A lysine in a loop between two helices was the landmark of this site on the FAD assembly factor SdhE from Candidatus Endolissoclinum faulkneri. Its side chain offered both a positive tip and a long hydrocarbon stem, and the starting binder, an antibody Fv, gathered several residues around it. Every structure and binding outcome described here came from computation, and none was measured.

Target sequence: MTKALEARKKQLRYRSTHTGSKDTELILGQFANKHLESLGESDLDKYEHLLNIEHNLLYRLITNKKIPDKELDTSVLQMLRMLTLNCIK

Starting antibody: VH: EVQLVESGGGLVQPGRSLTLSCGASGFTVSDYIMHWVRQAPGKGLEWVSGISGGDGSTGYADSVKGRFIISRDNAKNSLYLHMRSLTAEDTALYYCAKVDDDDDDDDQDLYYWGQGTLVTVSS VL: QSVLTQPPSVSAAPGQKVAISCSGSTSFFIIFIFSWYQQFPGTAPKLLLYDNNKRPSGIPDRFSGSKSGTSATLGITGLQTGDEAVYFCSTYYVYPIIALFGGGTKLTVL

Computed backbone of the complex, before any changes:
Amino acid sequence: MTKALEARKKQLRYRSTHTGSKDTELILGQFANKHLESLGESDLDKYEHLLNIEHNLLYRLITNKKIPDKELDTSVLQMLRMLTLNCIK
Amino acid sequence: EVQLVESGGGLVQPGRSLTLSCGASGFTVSDYIMHWVRQAPGKGLEWVSGISGGDGSTGYADSVKGRFIISRDNAKNSLYLHMRSLTAEDTALYYCAKVDDDDDDDDQDLYYWGQGTLVTVSS
Amino acid sequence: QSVLTQPPSVSAAPGQKVAISCSGSTSFFIIFIFSWYQQFPGTAPKLLLYDNNKRPSGIPDRFSGSKSGTSATLGITGLQTGDEAVYFCSTYYVYPIIALFGGGTKLTVL
């Protein structure tokens, strides 16, 4: 992993836990802890794009309250929305 | 003006099938999440099924999975509930409801409900 | 087991205030965003609050909502006899499509 890629993941991890909303920080923090280190550059691009959108839209997408536009309907968003579902026995 | 009109309810015998309809006006059904919600006499609200406004993905309550099918007809702007293998526990007033995911402060009614259509399952 | 749990009934006198609770079970979901519905006998439910605490137009500010963790509270102040109804909490998700209702709380205004 290059120094630039490690710096990028570090920045994204910080952003995942500093969004300003408890619900978004819970979901994004869990995603970062579980998946961020294993993401390839394409998925990092998708995740960074998602973090860059308007906060209210991000909130509704990741809390599983809004169907995404096609551009945002990525594998990364699907992983985030599955985190809103706790383990069902 | 948004309107939802349910129809197709009635008295049916256990084990039979019935199809409920919900005619919609004032909006396009395929643009919104739509639900069927039922209420047995004297009981609370029970979600039955929903269909997404985008890809048409569906969800079902455990009590109806495998027996009920939700669908829509975009040409008729209508929502349907196809019910099979009915039992007395399916006796209820069935509501069609629209879920609005618009968070504009000027949109004052996020959920619209019809008046319901009564299904009675009895021998 | 119910995902959303409400007390079956509450009561208070006209002019007083009441709180109706709703508890979300963490066995199923980690995030709850609540809606509240009011239902009078013989009528369809009416949306009272959405997104935990937002009021649709026409709902007076004596109706308020709050959320703490996975639990929500509907507050009603200045109670009127016309507030006597059943109140349901609700939440929904779009992937998969799921909607959930609490068992409802009957408010009696004495």

Heavy-chain residues carry the prefix H:, light-chain residues L:, and target residues none. Numbering runs sequentially along each chain, rather than by an antibody convention.

The lysine was K65, which met L:I33 of CDR-L1 and L:T91, L:Y92 and L:V94 of CDR-L3. Nearby, K66 and R60 formed salt bridges with H:D101 and L:D51, respectively. CDR-L1 also lay across a largely nonpolar helical surface that included I27, L83 and L85. Each mutant was compared with the baseline, the best design up to that point.

H:V99T + L:I30F + L:Y95E was a probable improvement in binding the target. In CDR-L3, L:Y95 had rested against R81 and M82; glutamate kept its backbone hydrogen bond to N64, touched I67 and gave R81 a salt-bridge partner. In CDR-L1, L:F30 lost a backbone hydrogen bond with T84 but spread its ring onto L26, I27 and Q30. H:99 made no lasting contact either way. Charge pairing and wider nonpolar coverage may both have helped, although the pose also moved. This mutant became the baseline.

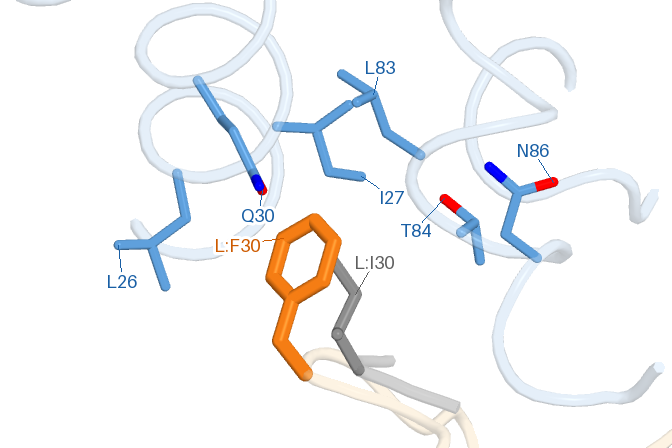
L:I30F beside L26, I27, Q30, L83 and T84, with the old side chain gray, the new one orange and target residues blue. Here and below, any dashes link polar atoms that lie close in one sampled model; the text follows the consensus of the predictions, so the two can differ.

Applied to this binder, L:I33K + L:Y92D + L:Y93Q was predicted to be highly detrimental to binding. No reliable placement emerged, so only the old contacts offered clues. L:I33 had lain against Y59, T63 and K65, L:Y92 against K65, and L:Y93 against N64, L85 and I88. Making all three charged or polar probably removed much of that close fit. The baseline stood.

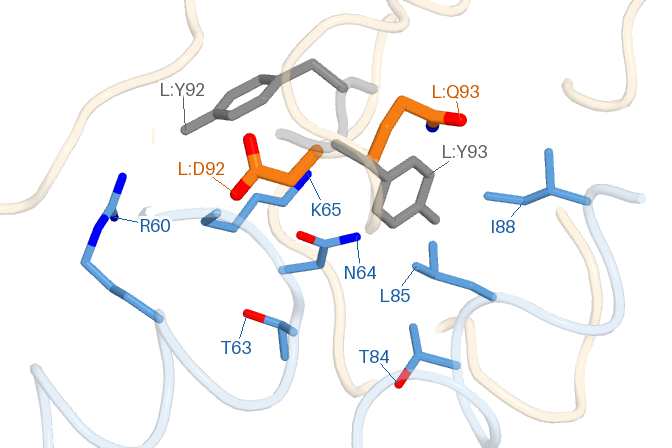
L:Y92D and L:Y93Q near N64, K65, L85 and I88, with the mutant overlaid on the earlier pose.

For L:F29I + L:F30A + L:D51E + L:Y93F, the computed call was better. Alanine surrendered the broad contact of L:F30 but regained the backbone hydrogen bond with T84 and touched I88, while L:F32 settled against D23 and L26. L:29 moved from I88 to L85, L:F93 retained only N64, and L:E51 in CDR-L2 preserved the salt bridge to R60. Smaller side chains perhaps let CDR-L1 seat its backbone more closely. All four replacements were carried forward.

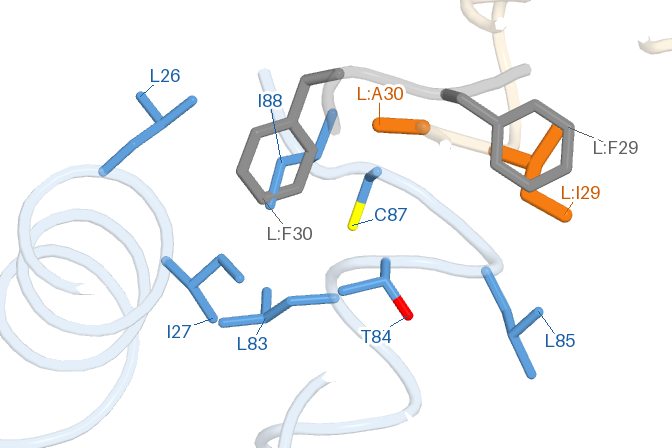
L:F30A and L:F29I among L26, I27, T84, L85 and I88.

With L:E51R + L:Y92H applied, the model expected binding to weaken sharply. L:R51 put a positive charge beside R60, exchanging a salt bridge for likely repulsion. L:H92 kept the backbone hydrogen bond to K65 but lost the tyrosine's snug contact with it. The binder shifted, and CDR-L1 lost its backbone bonds with T84 and N86. Charge reversal was the clearest suspect, though it was not tested alone. Neither replacement was kept.

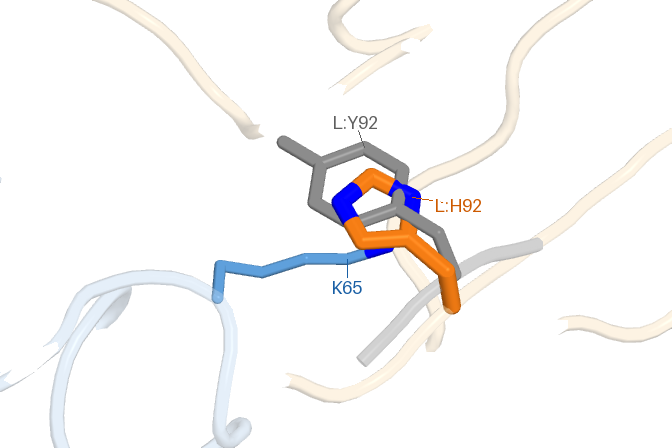
L:Y92H next to K65.

H:D105N + H:D106G + L:I33P was predicted to leave recognition about the same. In CDR-H3, H:105 had no stable contact before or after, while H:G106 traded a salt bridge with K66 for a backbone hydrogen bond to R60. Proline, compact and nonpolar, still met Y59 and K65. As the pose changed, new contacts with C87 and I88 may have offset those lost at T84, L85 and N86. The baseline was unchanged.

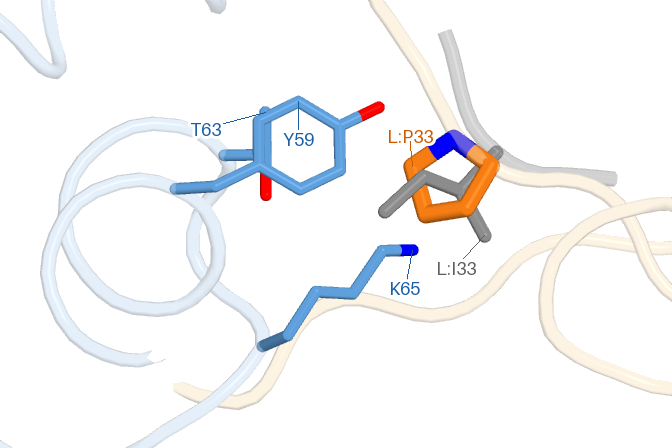
L:I33P beside Y59, T63 and K65.

L:F28K + L:I33V brought a probable improvement against the target. Isoleucine had touched Y59 and K65; the shorter valine also reached T63 and made a backbone hydrogen bond to K65. L:K28 lost the backbone bond with N86 and found no regular partner. CDR-L1 rearranged, bringing L:S27 to C87 and L:I31 to D23 and L26. A closer fit at L:33 was a plausible cause, but lysine could have helped the loop move. The pair entered the baseline.

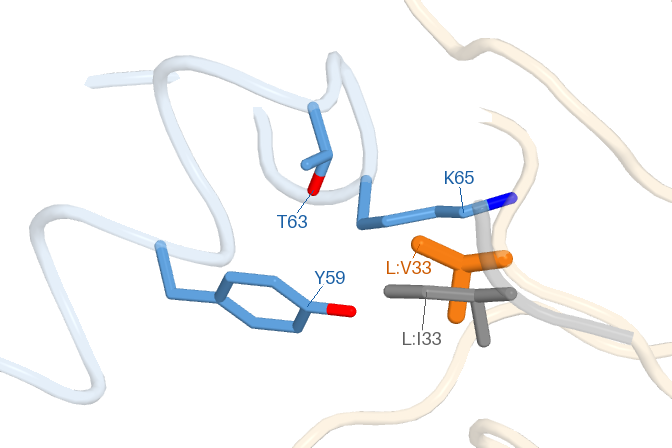
L:I33V with Y59, T63 and K65.

L:S27D + L:N52G was predicted to be detrimental to binding. L:S27 had touched C87 and L:N52 had just grazed Y59, but neither new residue held a contact. L:A30 also left C87, and L:I31 lost D23 and its backbone hydrogen bond to T84. Aspartate, which is costly to strip of water, may have drawn the loop away from the cysteine. Both replacements were dropped.

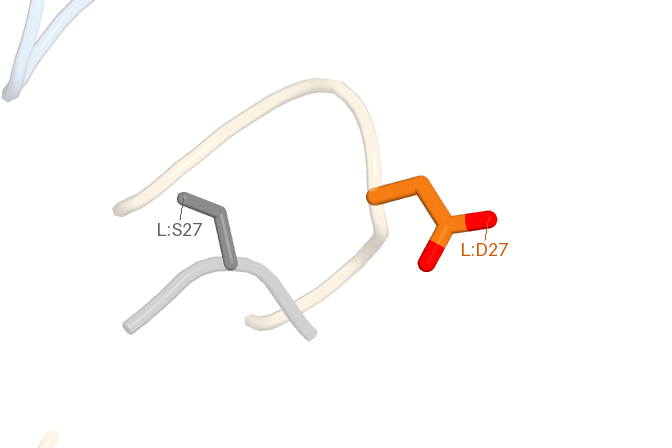
L:S27D, with the old binder overlaid on the new pose and no target residue near enough to draw.

On H:D105Y + H:D106W + L:I31Y, the modelled verdict was far worse. The two aspartates had formed salt bridges with R60 and K66, respectively; the aromatic rings still touched those residues but could not balance their charges. L:Y31 kept I27 and reached L83, T84 and C87, while losing D23, L26 and the backbone bond to T84. Added bulk apparently made a poor substitute for specific polar pairings, and the baseline remained.

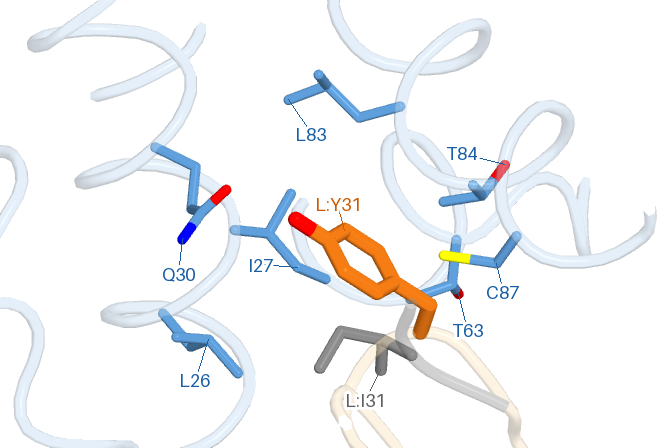
L:I31Y among L26, I27, L83, T84 and C87.

When L:F32Y + L:V33A was applied, predicted binding weakened greatly, and the complex could not be modelled with confidence. L:F32 had sat against T84 and I88, where an added hydroxyl might have lacked a partner. Alanine would have filled less of the space beside Y59, T63 and K65. Either change could have unseated the loop, and neither was retained.

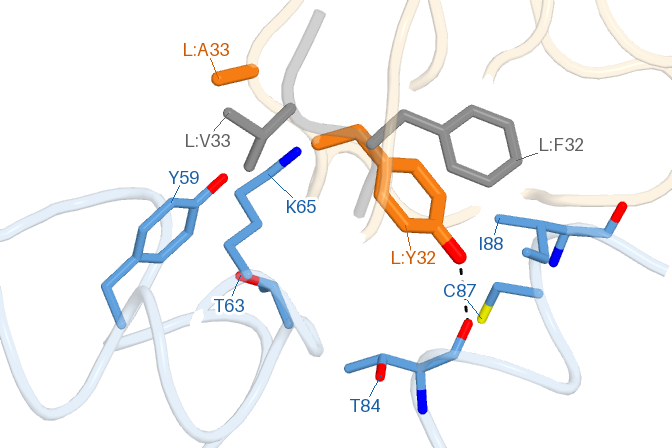
L:F32Y and L:V33A near Y59, T63, K65, T84 and I88.

With H:D105Y + L:I31E + L:V33Q + L:V94I, recognition was expected to deteriorate severely. The resulting pose was too uncertain to interpret. The mutant removed an acidic partner of R60, put a negative charge where L:I31 had met D23, L26 and I27, and made L:33 polar. It also enlarged L:V94, which had fitted along K65, K66 and I67 while bonding to N64. Blame could not be divided, and the baseline held.

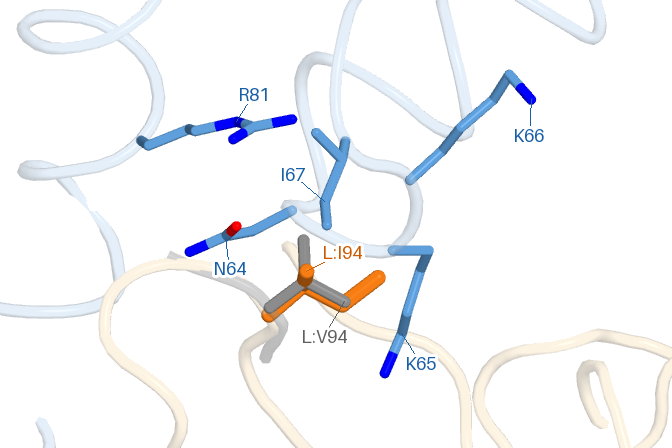
L:V94I near N64, K65, K66 and I67, with the mutant superimposed on the earlier pose.

L:I31R + L:Y92W was a probable impairment, and a large one. Arginine might have been expected to pair with D23, yet it touched only I27, losing D23, L26 and the backbone bond to T84. Tryptophan still lay against K65 and bonded to it through its own backbone, but lost the tyrosine's hydrogen bond to the K65 backbone. A nearby opposite charge evidently did not guarantee a salt bridge. The mutant was discarded.

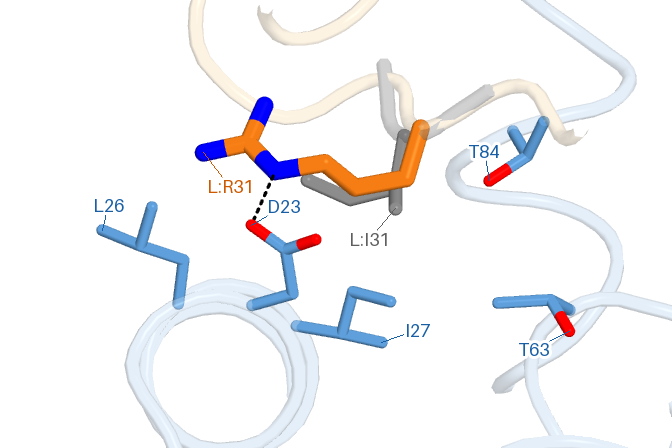
L:I31R beside D23, L26, I27 and T84.

In this binder, L:F32Y + L:F93H + L:E95V was predicted to harm binding badly. L:V95 merely brushed N64 and R81, giving up the glutamate's backbone hydrogen bond and salt bridge. L:Y32 and L:H93 both lost T84, although they stayed on I88. Removing the negative charge near D73 seemingly could not make up for these losses. The baseline stayed.

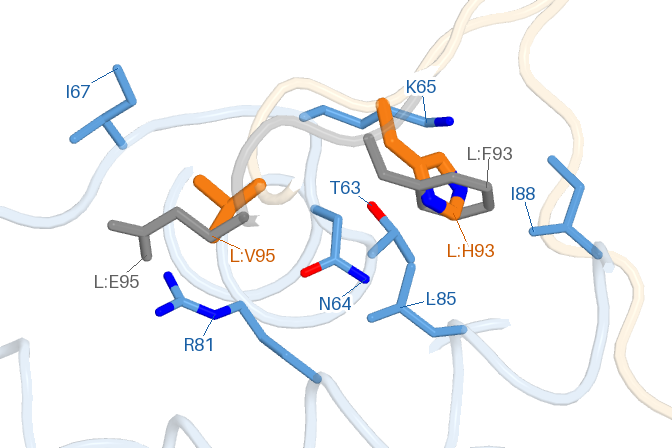
L:F93H and L:E95V near N64, R81, L85 and I88.

The computed call on L:V33E + L:V94W was far worse, with no dependable binding geometry. The two valines had both touched K65 and made backbone hydrogen bonds to the target loop. Glutamate risked burying a charge beside Y59, and tryptophan probably needed more room than K65, K66 and I67 allowed. Both valines were retained.

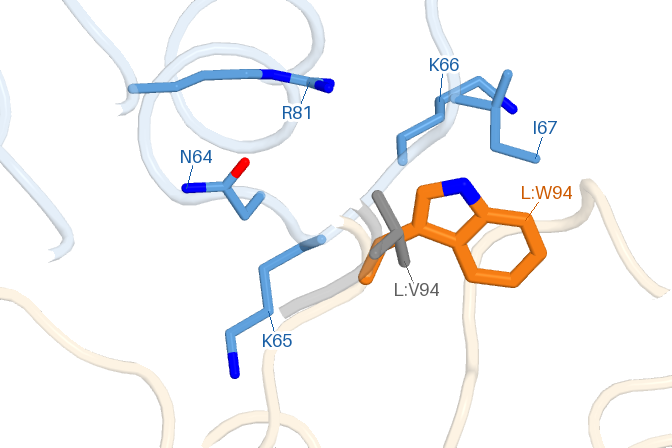
L:V94W against N64, K65, K66 and I67.

Once L:I29V + L:A30I + L:F93W was applied, the predicted interaction weakened markedly. L:V29 exchanged Q30 for T84, and L:I30 left C87 for L26, I27 and Q30. L:W93 kept N64, L85 and I88 and hydrogen-bonded to the T84 backbone. However, L:I31 and L:V33 lost their backbone bonds to T84 and K65. Larger residues had served at L:30 earlier, so any crowding probably depended on the surrounding loop. Nothing was carried forward.

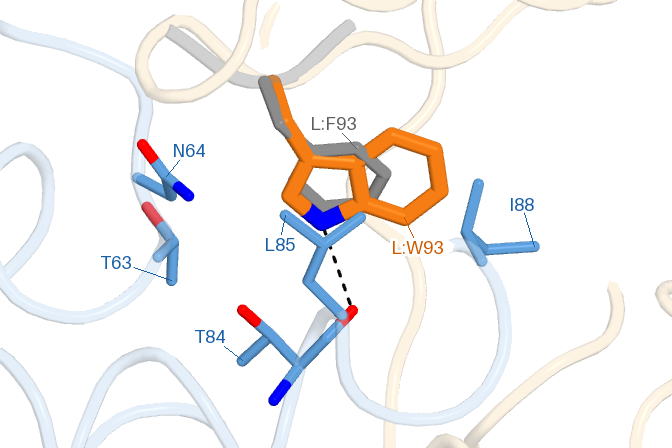
L:F93W beside N64, T84, L85 and I88.

With L:S27I + L:F32Y + L:P96W in place, modelled recognition deteriorated steeply, and no trustworthy pose was found. The original residues had met C87, T84 with I88, and L85, respectively. Every replacement added bulk against this stretch of helix, and losing proline may also have loosened CDR-L3. The baseline was kept.

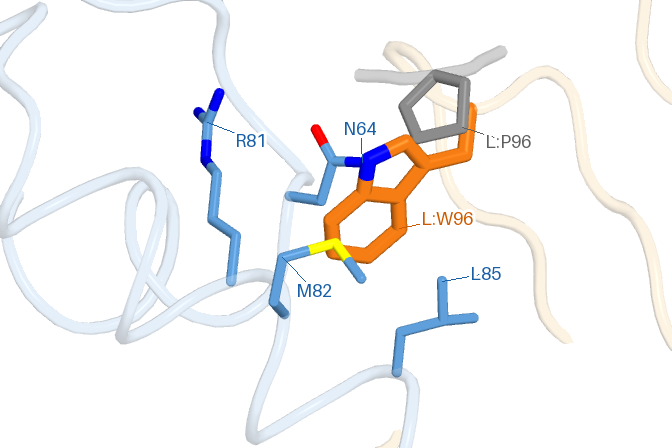
L:P96W near N64, R81, M82 and L85.

L:I29T + L:I31L + L:V33I + L:A99R meant a probable large impairment of binding. L:L31 left D23, L26 and I27 for I88, while L:F32 moved the opposite way. L:I33 lost T63 and the backbone bond to K65, L:T29 lost C87, and L:99 stayed out of steady contact. Even conservative replacements could apparently reorganize CDR-L1, and these were set aside.

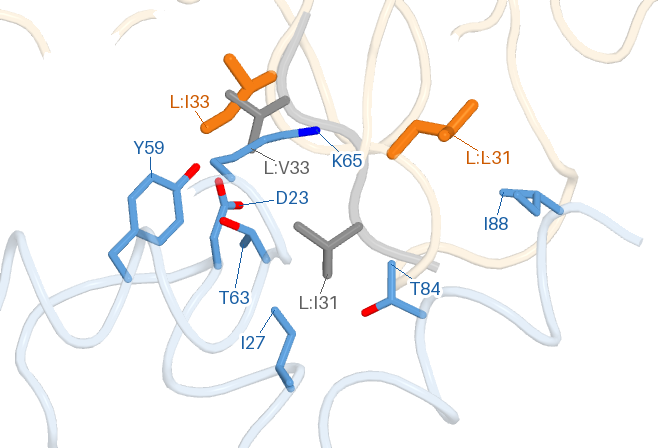
L:V33I and L:I31L among D23, I27, Y59, K65 and I88.

Applied to the baseline, L:I31V + L:V33D + L:F93I was predicted to be strongly detrimental. L:V31 lost all the isoleucine's partners and only skimmed I88. L:D33 hydrogen-bonded to Y59 but left T63 and K65, and L:I93 kept only N64. The binder changed position, and the new bond seemed poor compensation for the lost nonpolar contact. The mutant was not adopted.

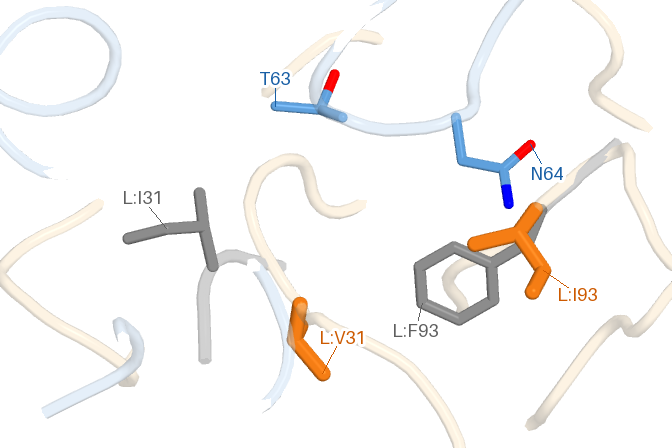
L:I31V and L:F93I with T63 and N64, the old binder overlaid on the new pose.

For L:I31W + L:F32Y + L:V33L, the predicted call was far worse. The model could not settle on a placement. These consecutive residues had spanned the site from D23 and I27, through T84 and I88, to Y59 and K65, and enlarging them together probably overfilled it. The baseline stood.

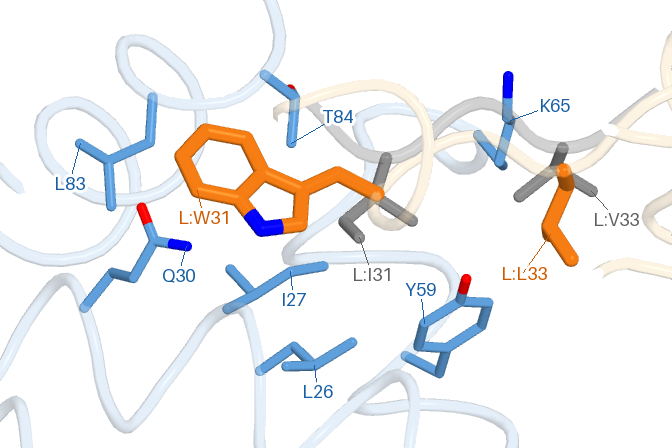
L:I31W and L:V33L near L26, I27, Y59, K65 and T84.

The best design overall was the one reached with L:F28K + L:I33V. Relative to the start, it carried H:V99T + L:F28K + L:F29I + L:I30A + L:I33V + L:D51E + L:Y93F + L:Y95E. It was predicted to bind far better, with a confidently modelled interface.

Final antibody: VH: EVQLVESGGGLVQPGRSLTLSCGASGFTVSDYIMHWVRQAPGKGLEWVSGISGGDGSTGYADSVKGRFIISRDNAKNSLYLHMRSLTAEDTALYYCAKTDDDDDDDDQDLYYWGQGTLVTVSS VL: QSVLTQPPSVSAAPGQKVAISCSGSTSKIAIFVFSWYQQFPGTAPKLLLYENNKRPSGIPDRFSGSKSGTSATLGITGLQTGDEAVYFCSTYFVEPIIALFGGGTKLTVL

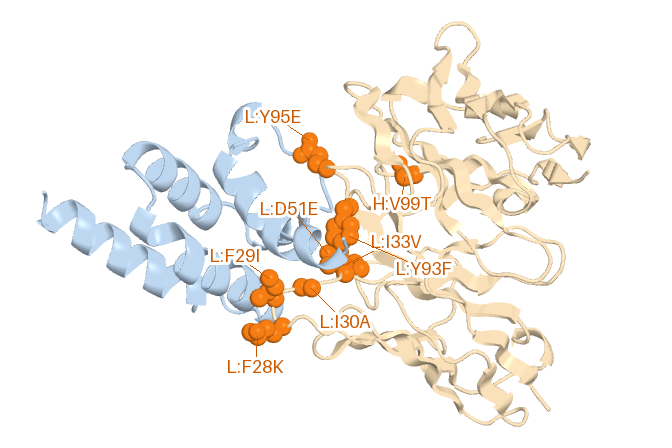
The whole final complex, with the target pale blue, the binder pale orange and side chains that differ from the start as orange spheres.

The predictions favored a closely fitted light chain, although replacements always came in groups and each preference remained an inference. Around Y59 and T63 to I67, they favored compact nonpolar side chains, L:V33 and L:V94, whose backbones could hydrogen-bond to the target, with L:Y92 alongside K65. The helical surface suited L:I31 against L26 and I27, L:F32 and L:F93 against T84 and I88, L:P96 against L85, and small residues at L:27 and L:30 beside C87.

Around this core, the predictions favored complementary charges: L:E51 and H:D105 for R60, H:D106 for K66, L:E95 for R81 and L:K67 for D23. The heavy-chain pair appeared negotiable, since one mutant lost both with little predicted change. The things to avoid were a positive charge at L:51, charged or oversized residues at L:31 and L:33, tyrosine at L:32, and added bulk that cost the backbone its hydrogen bonds to the target.